# Mutating a minibinder against a Pseudonocardiaceae tail terminator

The surface this binder covers on the tail terminator from Pseudonocardiaceae is a stretch of β-strands bordered by loops. It mixes hydrophobic side chains with polar and charged ones, and the 63-residue minibinder lays its own strands across it.

Target sequence: MTPAADALVVLSKALALHLAEAGLVRFPPASPGAGVPCYVEDFPVRDAPDALVLVRLEQGFPSTDLSGYDTPELRVLVRTAATAGWSAGYELAARIRRAVVGARQQTWAAGTDDEVVVLACDANDAGPVREGTDPAGRPVWAVSITINCLEATA

Starting binder: DFDDYEEVEVWRTRLKGRDYIAIMFWLNNKLDLNFIFFPHEGELVVDIFKRGEGLIARYRFKL

Predicted starting complex, target first:
């Protein structure tokens, strides 16, 4: 895995850990406790519950080889069971959005290999956006954010 | 130019053993201009980032 690709995976994990520390998700997804499991980058292929959160990197500028500064865009997808309706997913997506938007001068995943310095975090939309339903009819909400961050360089 | 900014913040931080100083200029509650100071190979490097433009300048000063 290249240094730039490693940095992008680190950021998705750092956000997932940050949300877990806030009590909004379980990450890694096998972690004990109540709450919705959180995955990074890819939807689980098998044996996943209907309700889940996915943190995905959507776009980033490659950091330079010197500073590690980047302004990536991430998307947080919130899926619920087809029978749960749209309002439950919206509520979790809104809580996630409130937990990250407006962050300044924070360190996410501090003390771990996934540590990231967050200078600023902005919402790309006025609120959670309906992504649609998956083939099983499960509603999906999206929270899109832009993060100004420092990531480790290789 | 700088008179148009709503806030200026200076923050010292550290990531993976490297110290950074960031001077952050805020406009409309968004980070618009950012000066990142960091050591590299015996030099002090200053990178300047502008919202929507990326890296717009790099300066190096021998230490």
């Amino acid at each position: 895995m290249t240094p730039a690709a490693d940095a992008l995976v680190v950021l998705s994990k750092a956000l997932a850990l940050h949300l877990a520390e806030a009590g909004l998700v379980r990450f890694p997804p096998a972690s004990p406790g109540a709450g919705v499991p959180c995955y990074v980058e890819d939807f689980p292929v098998r044996d996943a519950p209907d309700a889940l959160v996915l943190v995905r990197l959507e776009q980033g500028f490659p950091s330079t080889d010197l500073s590690g500064y980047d302004t990536p865009e991430l998307r947080v997808l919130v899926r619920t069971a087809a029978t749960a309706g749209w309002s439950a997913g919206y509520e979790l997506a809104a809580r996630i959005r409130r937990a990250v938007v407006g962050a300044r001068q924070q360190t996410w995943a501090a003390g771990t290999d996934d540590e990231v310095v967050v200078l600023a975090c902005d919402a790309n939309d006025a609120g959670p956006v309906r992504e649609g339903t998956d083939p099983a009819g499960r509603p999906v909400w999206a929270v899109s954010i832009t993060i100004n961050c420092l990531e480790a360089t290789a | 130019d700088f008179d148009d900014y709503e806030e200026v913040e200076v923050w010292r931080t550290r990531l993976k053993g490297r110290d950074y100083i960031a001077i952050m200029f805020w406009l409309n509650n968004k980070l618009d201009l950012n000066f990142i100071f960091f050591p590299h190979e015996g030099e002090l490097v200053v990178d300047i980032f502008k919202r929507g433009e990326g890296l717009i300048a790099r300066y190096r000063f021998k230490l």

All structures here are computed, and so is every verdict on whether a mutation strengthens binding, weakens it or leaves it alone. Each mutant is made from the best design so far and compared with it. Mutations are always in the binder.

## Leu15 to Gln and Ile36 to Tyr

Leu15, on the binder's first strand, nestles among the target's Glu115, Val117, Leu150, Glu151 and Ala152. Ile36, on the third, rests against target Tyr69. This mutant is predicted to bind far more weakly. No reliable pose emerges, so burying a polar amide and crowding Tyr69 are only possible explanations.

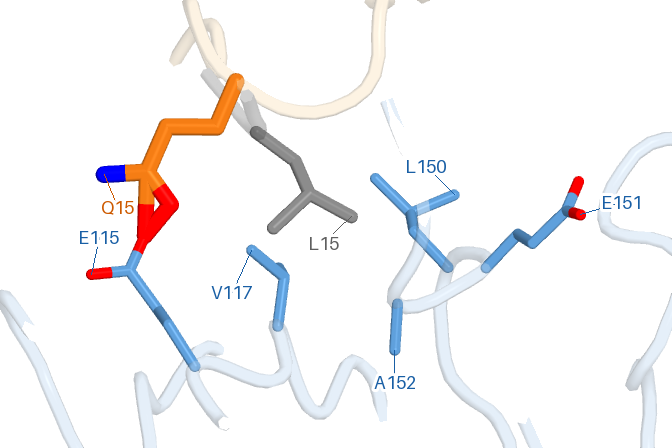
Leu15 to Gln, with the old side chain gray, the new one orange, and target Glu115, Val117, Leu150, Glu151 and Ala152 blue. Only one of the repeated predictions is pictured each time, with dashes for its possible hydrogen bonds; the text follows the consensus of the predictions, so the two can differ.

## Glu9 to Gln and Met24 to Val

Glu9, on the first strand, forms a salt bridge with target Arg104 and a hydrogen bond with Gln105. Met24, on the second, touches target Gln105 and Leu119. Predicted affinity is essentially unchanged, and the starting design stays. Gln9 only grazes Arg104 and Val24 has no lasting partner, but new contacts elsewhere with target Tyr69 and Leu150 may compensate.

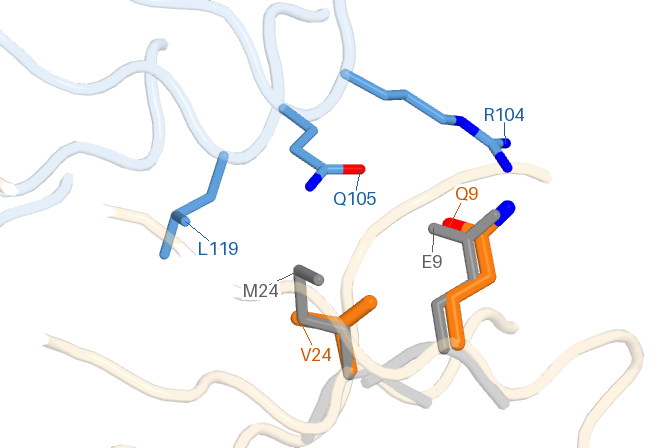
Glu9 to Gln and Met24 to Val, beside target Arg104, Gln105 and Leu119.

## Trp11 to Asn and Leu31 to Phe

Trp11, on the first strand, covers target Gln105, Gln106, Val117 and Leu119. Leu31, on the third, meets target Ala120 and Asn148. Predicted affinity decreases sharply. The binder cannot be placed with confidence, and either the lost indole or the added bulk could be responsible.

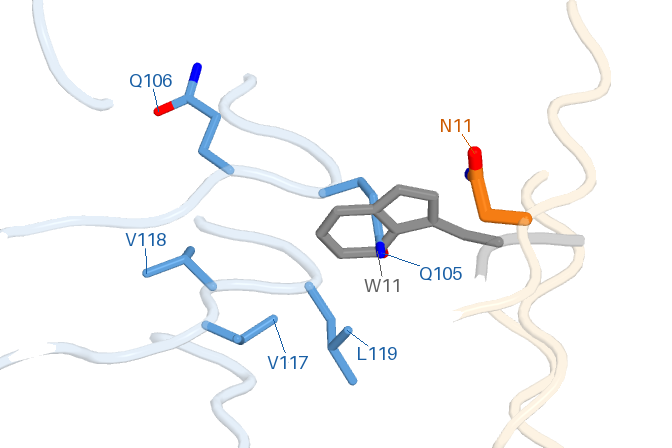
Trp11 to Asn, with target Gln105, Gln106, Val117 and Leu119.

## Trp11 to Thr

Here only Trp11 changes, taking its ring off the target patch around Gln105 and Leu119. The mutation is predicted to destabilize the complex. Thr11 touches and hydrogen-bonds to Gln105 but misses the rest of the patch, suggesting that a small polar group cannot replace a broad ring.

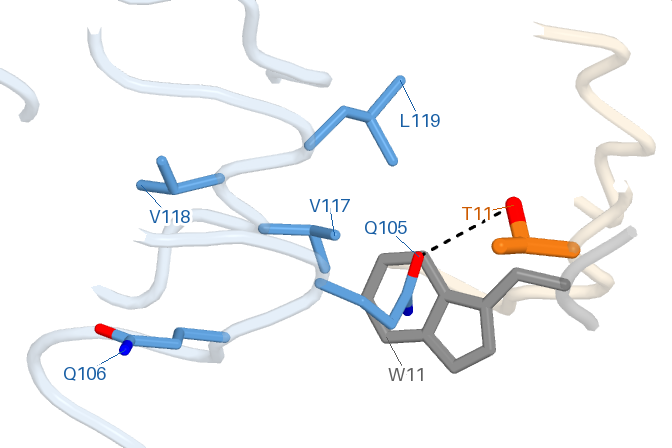
Trp11 to Thr, with target Gln105, Gln106, Val117 and Leu119.

## Phe38 to Tyr and Phe49 to Tyr

These rings face the same target loop: Phe38, on the third strand, lies against Leu66 and Ser67, and Phe49, on the fourth, against Tyr69. The mutant is predicted to bind more tightly, and both mutations are carried forward.

Tyr38 keeps its packing and adds a hydrogen bond to the backbone of target Ser67. Tyr49 hydrogen-bonds to target Asp65 and Ser67 while touching Asp65 and Tyr69. The hydroxyls probably satisfy polar groups on the loop without sacrificing ring contact, though neither can be credited separately.

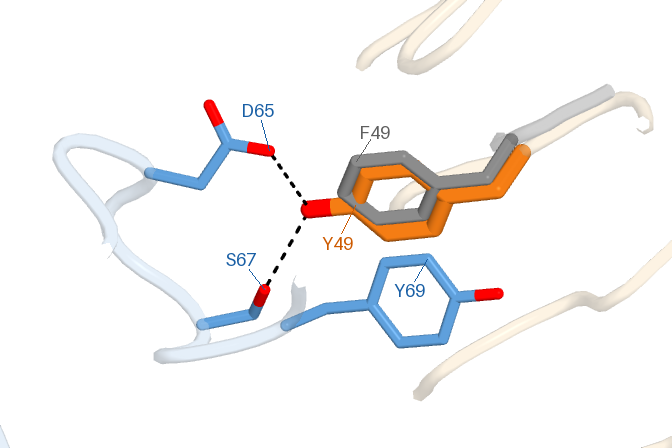
Phe49 to Tyr, beside target Asp65, Ser67 and Tyr69.

## Leu31 to Phe and His40 to Phe

Leu31 sits against target Ala120 and Asn148, while His40, further along the third strand, touches target Leu66. The pair is predicted to destabilize the complex greatly. Yet the new rings keep those partners, and Phe31 also reaches target Tyr69. The contacts do not explain the loss.

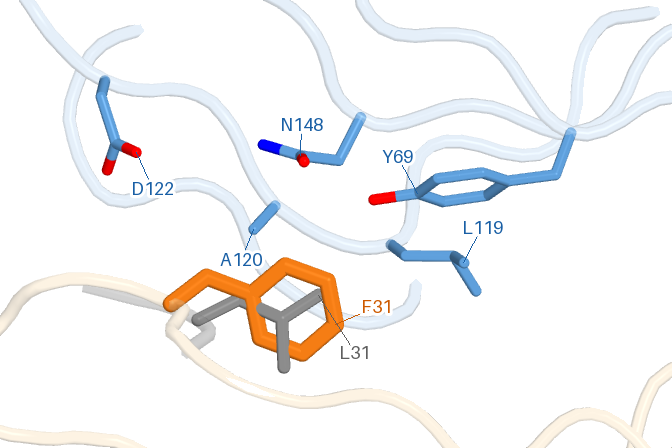
Leu31 to Phe, with target Tyr69, Ala120 and Asn148.

## Trp11 to Tyr and Leu15 to Val

Trp11 spans target Gln105, Gln106, Val117 and Leu119, and Leu15 contacts target Glu115, Val117, Leu150 and Glu151. Predicted affinity holds about level, so the pair is not kept. Tyr11 still covers Gln105 and Leu119, and Val15 retains Val117 and Glu151. A smaller aromatic and a smaller branched side chain apparently preserve enough packing.

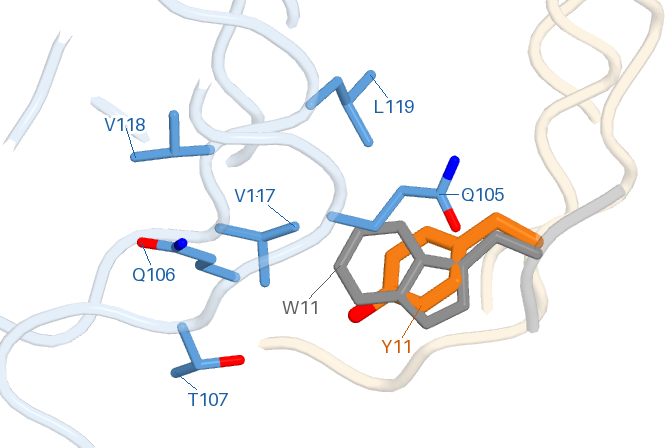
Trp11 to Tyr, with target Gln105, Gln106, Val117 and Leu119.

## Asn34 to Asp

Asn34, on the third strand, only brushes target Tyr69 and Leu119. With aspartate, predicted affinity increases, and the mutation joins the best design so far. Asp34 rests against Tyr69 and hydrogen-bonds to it. A carboxylate is a stronger acceptor than an amide of similar size, which likely suits the tyrosine hydroxyl.

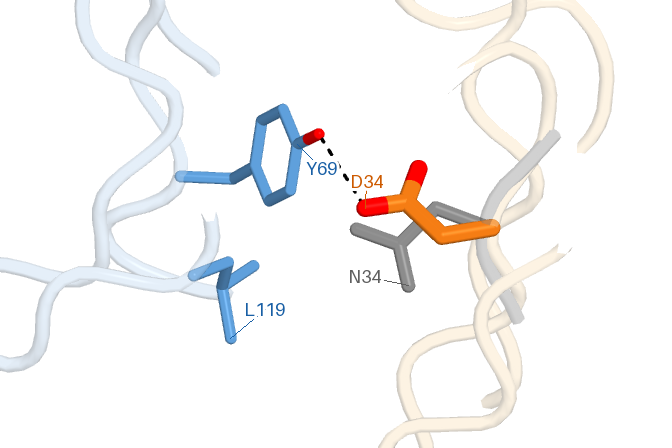
Asn34 to Asp, beside target Tyr69 and Leu119.

## Asp34 to Glu and Tyr38 to Ser

Asp34 holds target Tyr69, and Tyr38 lies over target Leu66 and Ser67. This mutant is predicted to bind much more weakly. Glu34 preserves the Tyr69 interactions, whereas Ser38 scarcely reaches Ser67. The missing ring seems the likelier cause, although the longer acid may also carry a cost.

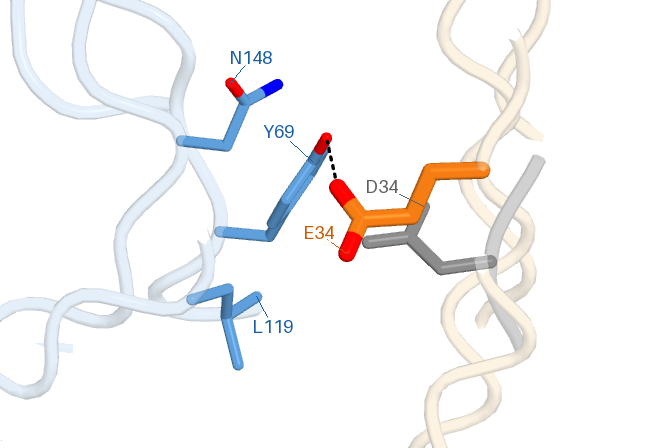
Asp34 to Glu, with target Tyr69, Leu119 and Asn148.

## Leu15 to Met

Leu15 fits among target Glu115, Val117, Leu150 and Glu151. With methionine there, predicted affinity decreases steeply. Met15 trades Leu150 for target Ala152, and neighbouring binder Lys16 loses its hydrogen bond to the backbone of target Asp113. Since valine was tolerated alongside Tyr11, the site may prefer a compact, branched hydrophobe to a long, flexible one.

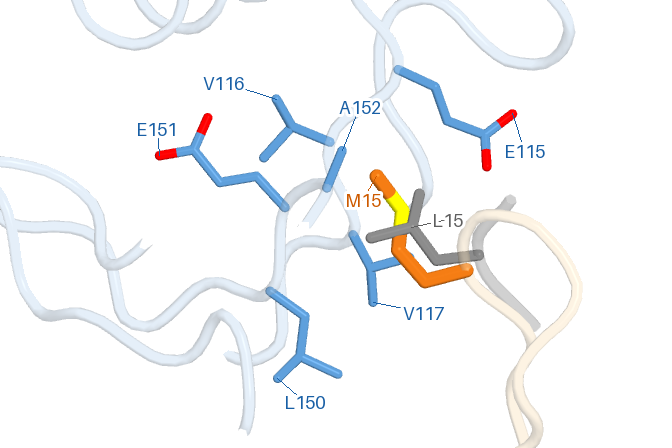
Leu15 to Met, amid target Glu115, Val117, Leu150, Glu151 and Ala152.

## Leu31 to Ser

Leu31 supplies a nonpolar contact with target Ala120 and Asn148. The serine mutant is predicted to bind more weakly. Ser31 leaves Ala120 and hardly meets Asn148. Binder Asp34 gains a hydrogen bond to Asn148, but that apparently does not repay the lost packing.

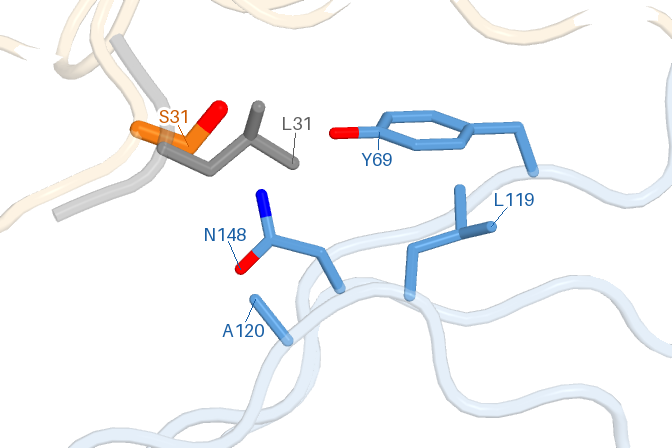
Leu31 to Ser, with target Tyr69, Leu119, Ala120 and Asn148.

## Trp11 to Tyr and Arg58 to Gln

Trp11 lies across target Gln105, Gln106, Val117 and Leu119, and Arg58, on the fifth strand, leans on target Leu66. Together the mutations are predicted to stabilize the complex, and both are kept.

Tyr11 covers Gln105 and Leu119 and hydrogen-bonds to the Gln105 backbone, while Gln58 largely lets go of Leu66. Binder Lys16 also gains packing and a backbone hydrogen bond with target Glu115. These new bonds may explain the gain, but Tyr11 was neutral when paired with Val15, and neither mutation is isolated here.

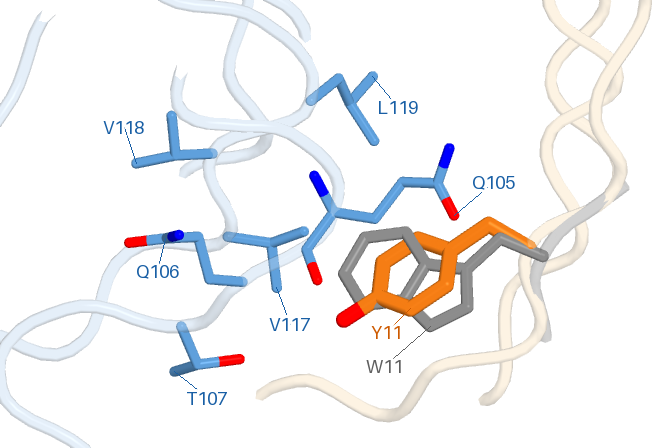
Trp11 to Tyr, beside target Gln105, Gln106, Val117 and Leu119.

## Lys16 to Tyr and Tyr38 to Leu

Lys16, in a binder loop, hydrogen-bonds with target Asp113 and Glu115 and touches Ala152. Tyr38 covers target Leu66 and Ser67 and bonds to the latter's backbone. Predicted affinity decreases greatly. The binder shifts, Tyr16 keeps only Ala152, and Leu38 merely skims target Ser67 and Tyr69. Losing polar anchors on separate target loops plausibly lets it slide.

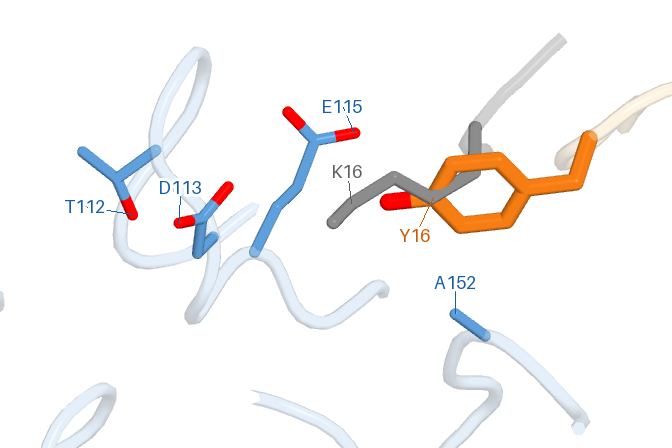
Lys16 to Tyr, with target Thr112, Asp113, Glu115 and Ala152.

## Val10 to Glu and Leu31 to Ile

Val10, on the first strand, has no consistent target contact, while Leu31 meets target Ala120 and Asn148. The mutant is predicted to bind far more weakly, and there is no trustworthy pose to inspect. Glutamate favors strands less than valine does, and isoleucine branches closer to the backbone than leucine, so either folding or fit might suffer.

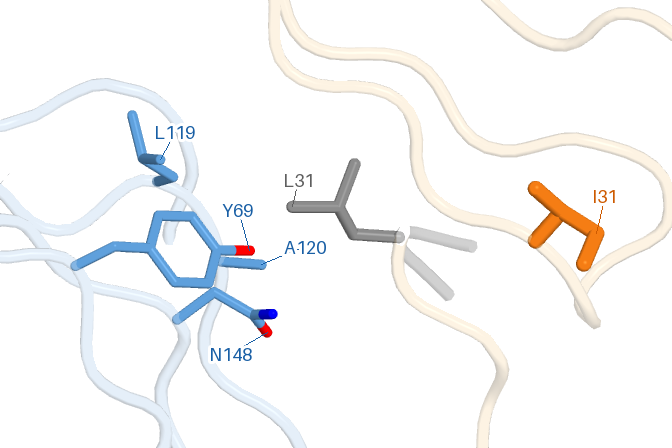
Leu31 to Ile, overlaid on the earlier design's pose, with target Tyr69, Leu119, Ala120 and Asn148.

## Tyr11 to Val

Tyr11 rests on target Gln105 and Leu119 and bonds to the Gln105 backbone. Valine is predicted to destabilize the complex severely. It touches only Gln105, and binder Lys16 loses its hydrogen bonds to target Asp113 and Glu115. Like threonine, valine is probably too short to span this patch.

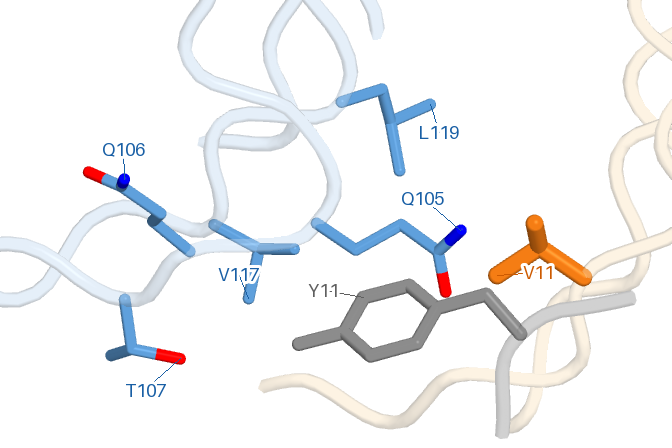
Tyr11 to Val, with target Gln105, Val117 and Leu119.

## Asn29 to Gln

Asn29, in a binder loop, makes only glancing contact with target Arg104 and Asp122. Predicted affinity stays about the same, and the mutation is not kept. Gln29 is just as loosely engaged, so a longer amide seems to offer nothing here.

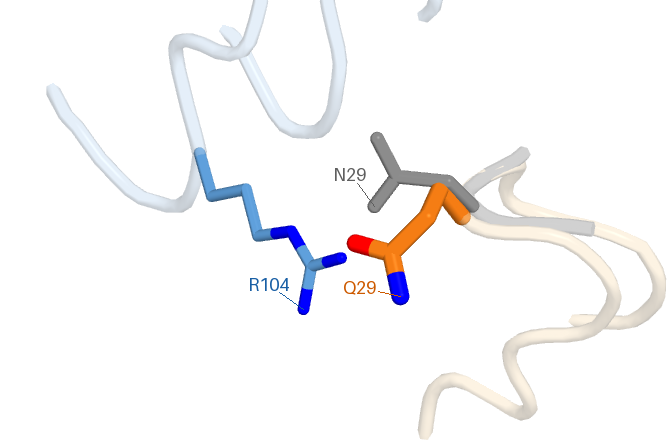
Asn29 to Gln, beside target Arg104.

## Glu9 to Arg and Tyr20 to Ser

Glu9 pairs with target Arg104 and Gln105. Tyr20, on the second strand, bonds to the backbone of target Ser67 and touches Leu150. This mutant is predicted to bind much more weakly. The pose moves, Arg9 sits near the equally positive Arg104, and Ser20 finds no stable partner. Charge repulsion and the lost ring could both contribute.

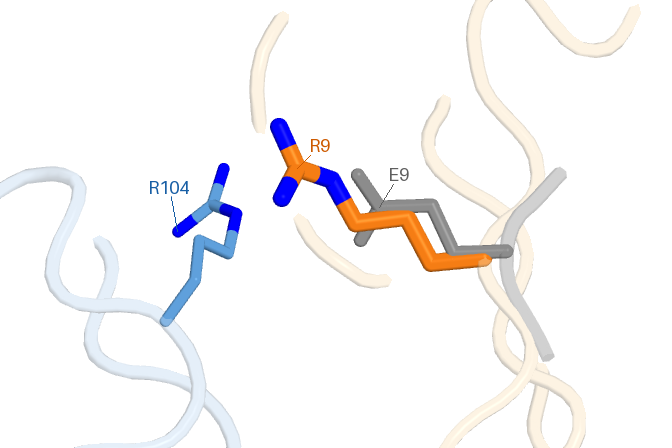
Glu9 to Arg near target Arg104, with the old binder overlaid on the new pose.

## Leu15 to Phe and Tyr20 to Ser

Leu15 and Tyr20 share target Leu150, with the leucine also reaching Glu115, Val117 and Glu151, and the tyrosine Ser67. Predicted affinity decreases sharply, and the modelled placement is too uncertain to read. Enlarging one side chain while shrinking the other may spoil the fit around Leu150.

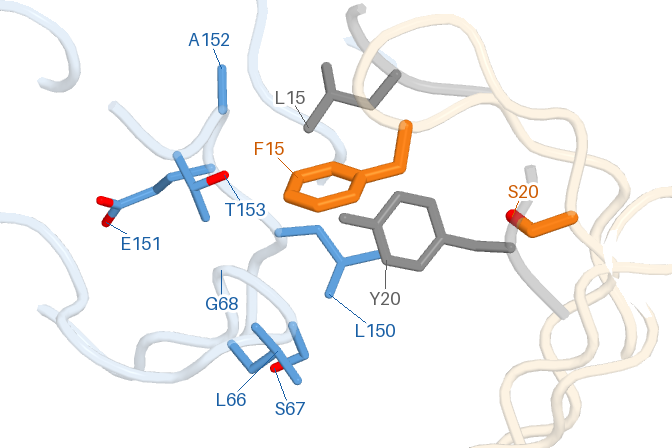
Leu15 to Phe and Tyr20 to Ser, overlaid on the earlier design's pose, with target Leu66, Ser67, Leu150 and Glu151.

## The overall best design

The best design is the mutant that introduced Trp11 to Tyr and Arg58 to Gln, on top of Phe38 to Tyr, Phe49 to Tyr and Asn34 to Asp. It is predicted to bind far more tightly than the start, with a confidently modelled interface.

Final binder: DFDDYEEVEVYRTRLKGRDYIAIMFWLNNKLDLDFIFYPHEGELVVDIYKRGEGLIAQYRFKL

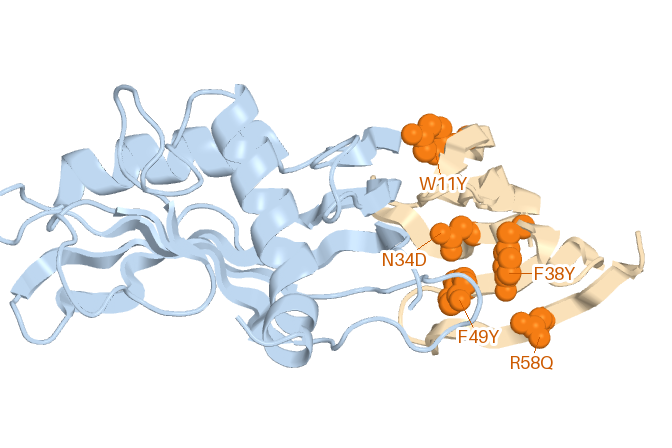
The final complex, with the target pale blue, the binder pale orange, and side chains that differ from the start as orange spheres.

## What this target wants from a binder

Over the target's strands, the predictions favor well-fitted packing. Binder position 11 wants an aromatic ring, tyrosine or tryptophan, across target Gln105 and Leu119. Position 15 suits a branched hydrophobe such as leucine against target Val117 and Leu150, and position 31 suits leucine against target Ala120 and Asn148.

Along the target loop from Asp65 to Tyr69, they favor side chains that both pack and hydrogen-bond: aspartate at binder position 34 and the tyrosine pair at 38 and 49. Binder Lys16 and Tyr20 also bond to loop backbones and look worth keeping, though they were changed only in double mutants.

The predictions argue against small side chains at 11, methionine at 15 and serine at 31. Less directly, the double mutants warn against phenylalanine or isoleucine at 31, removing the ring at 38, and placing a positive charge opposite target Arg104.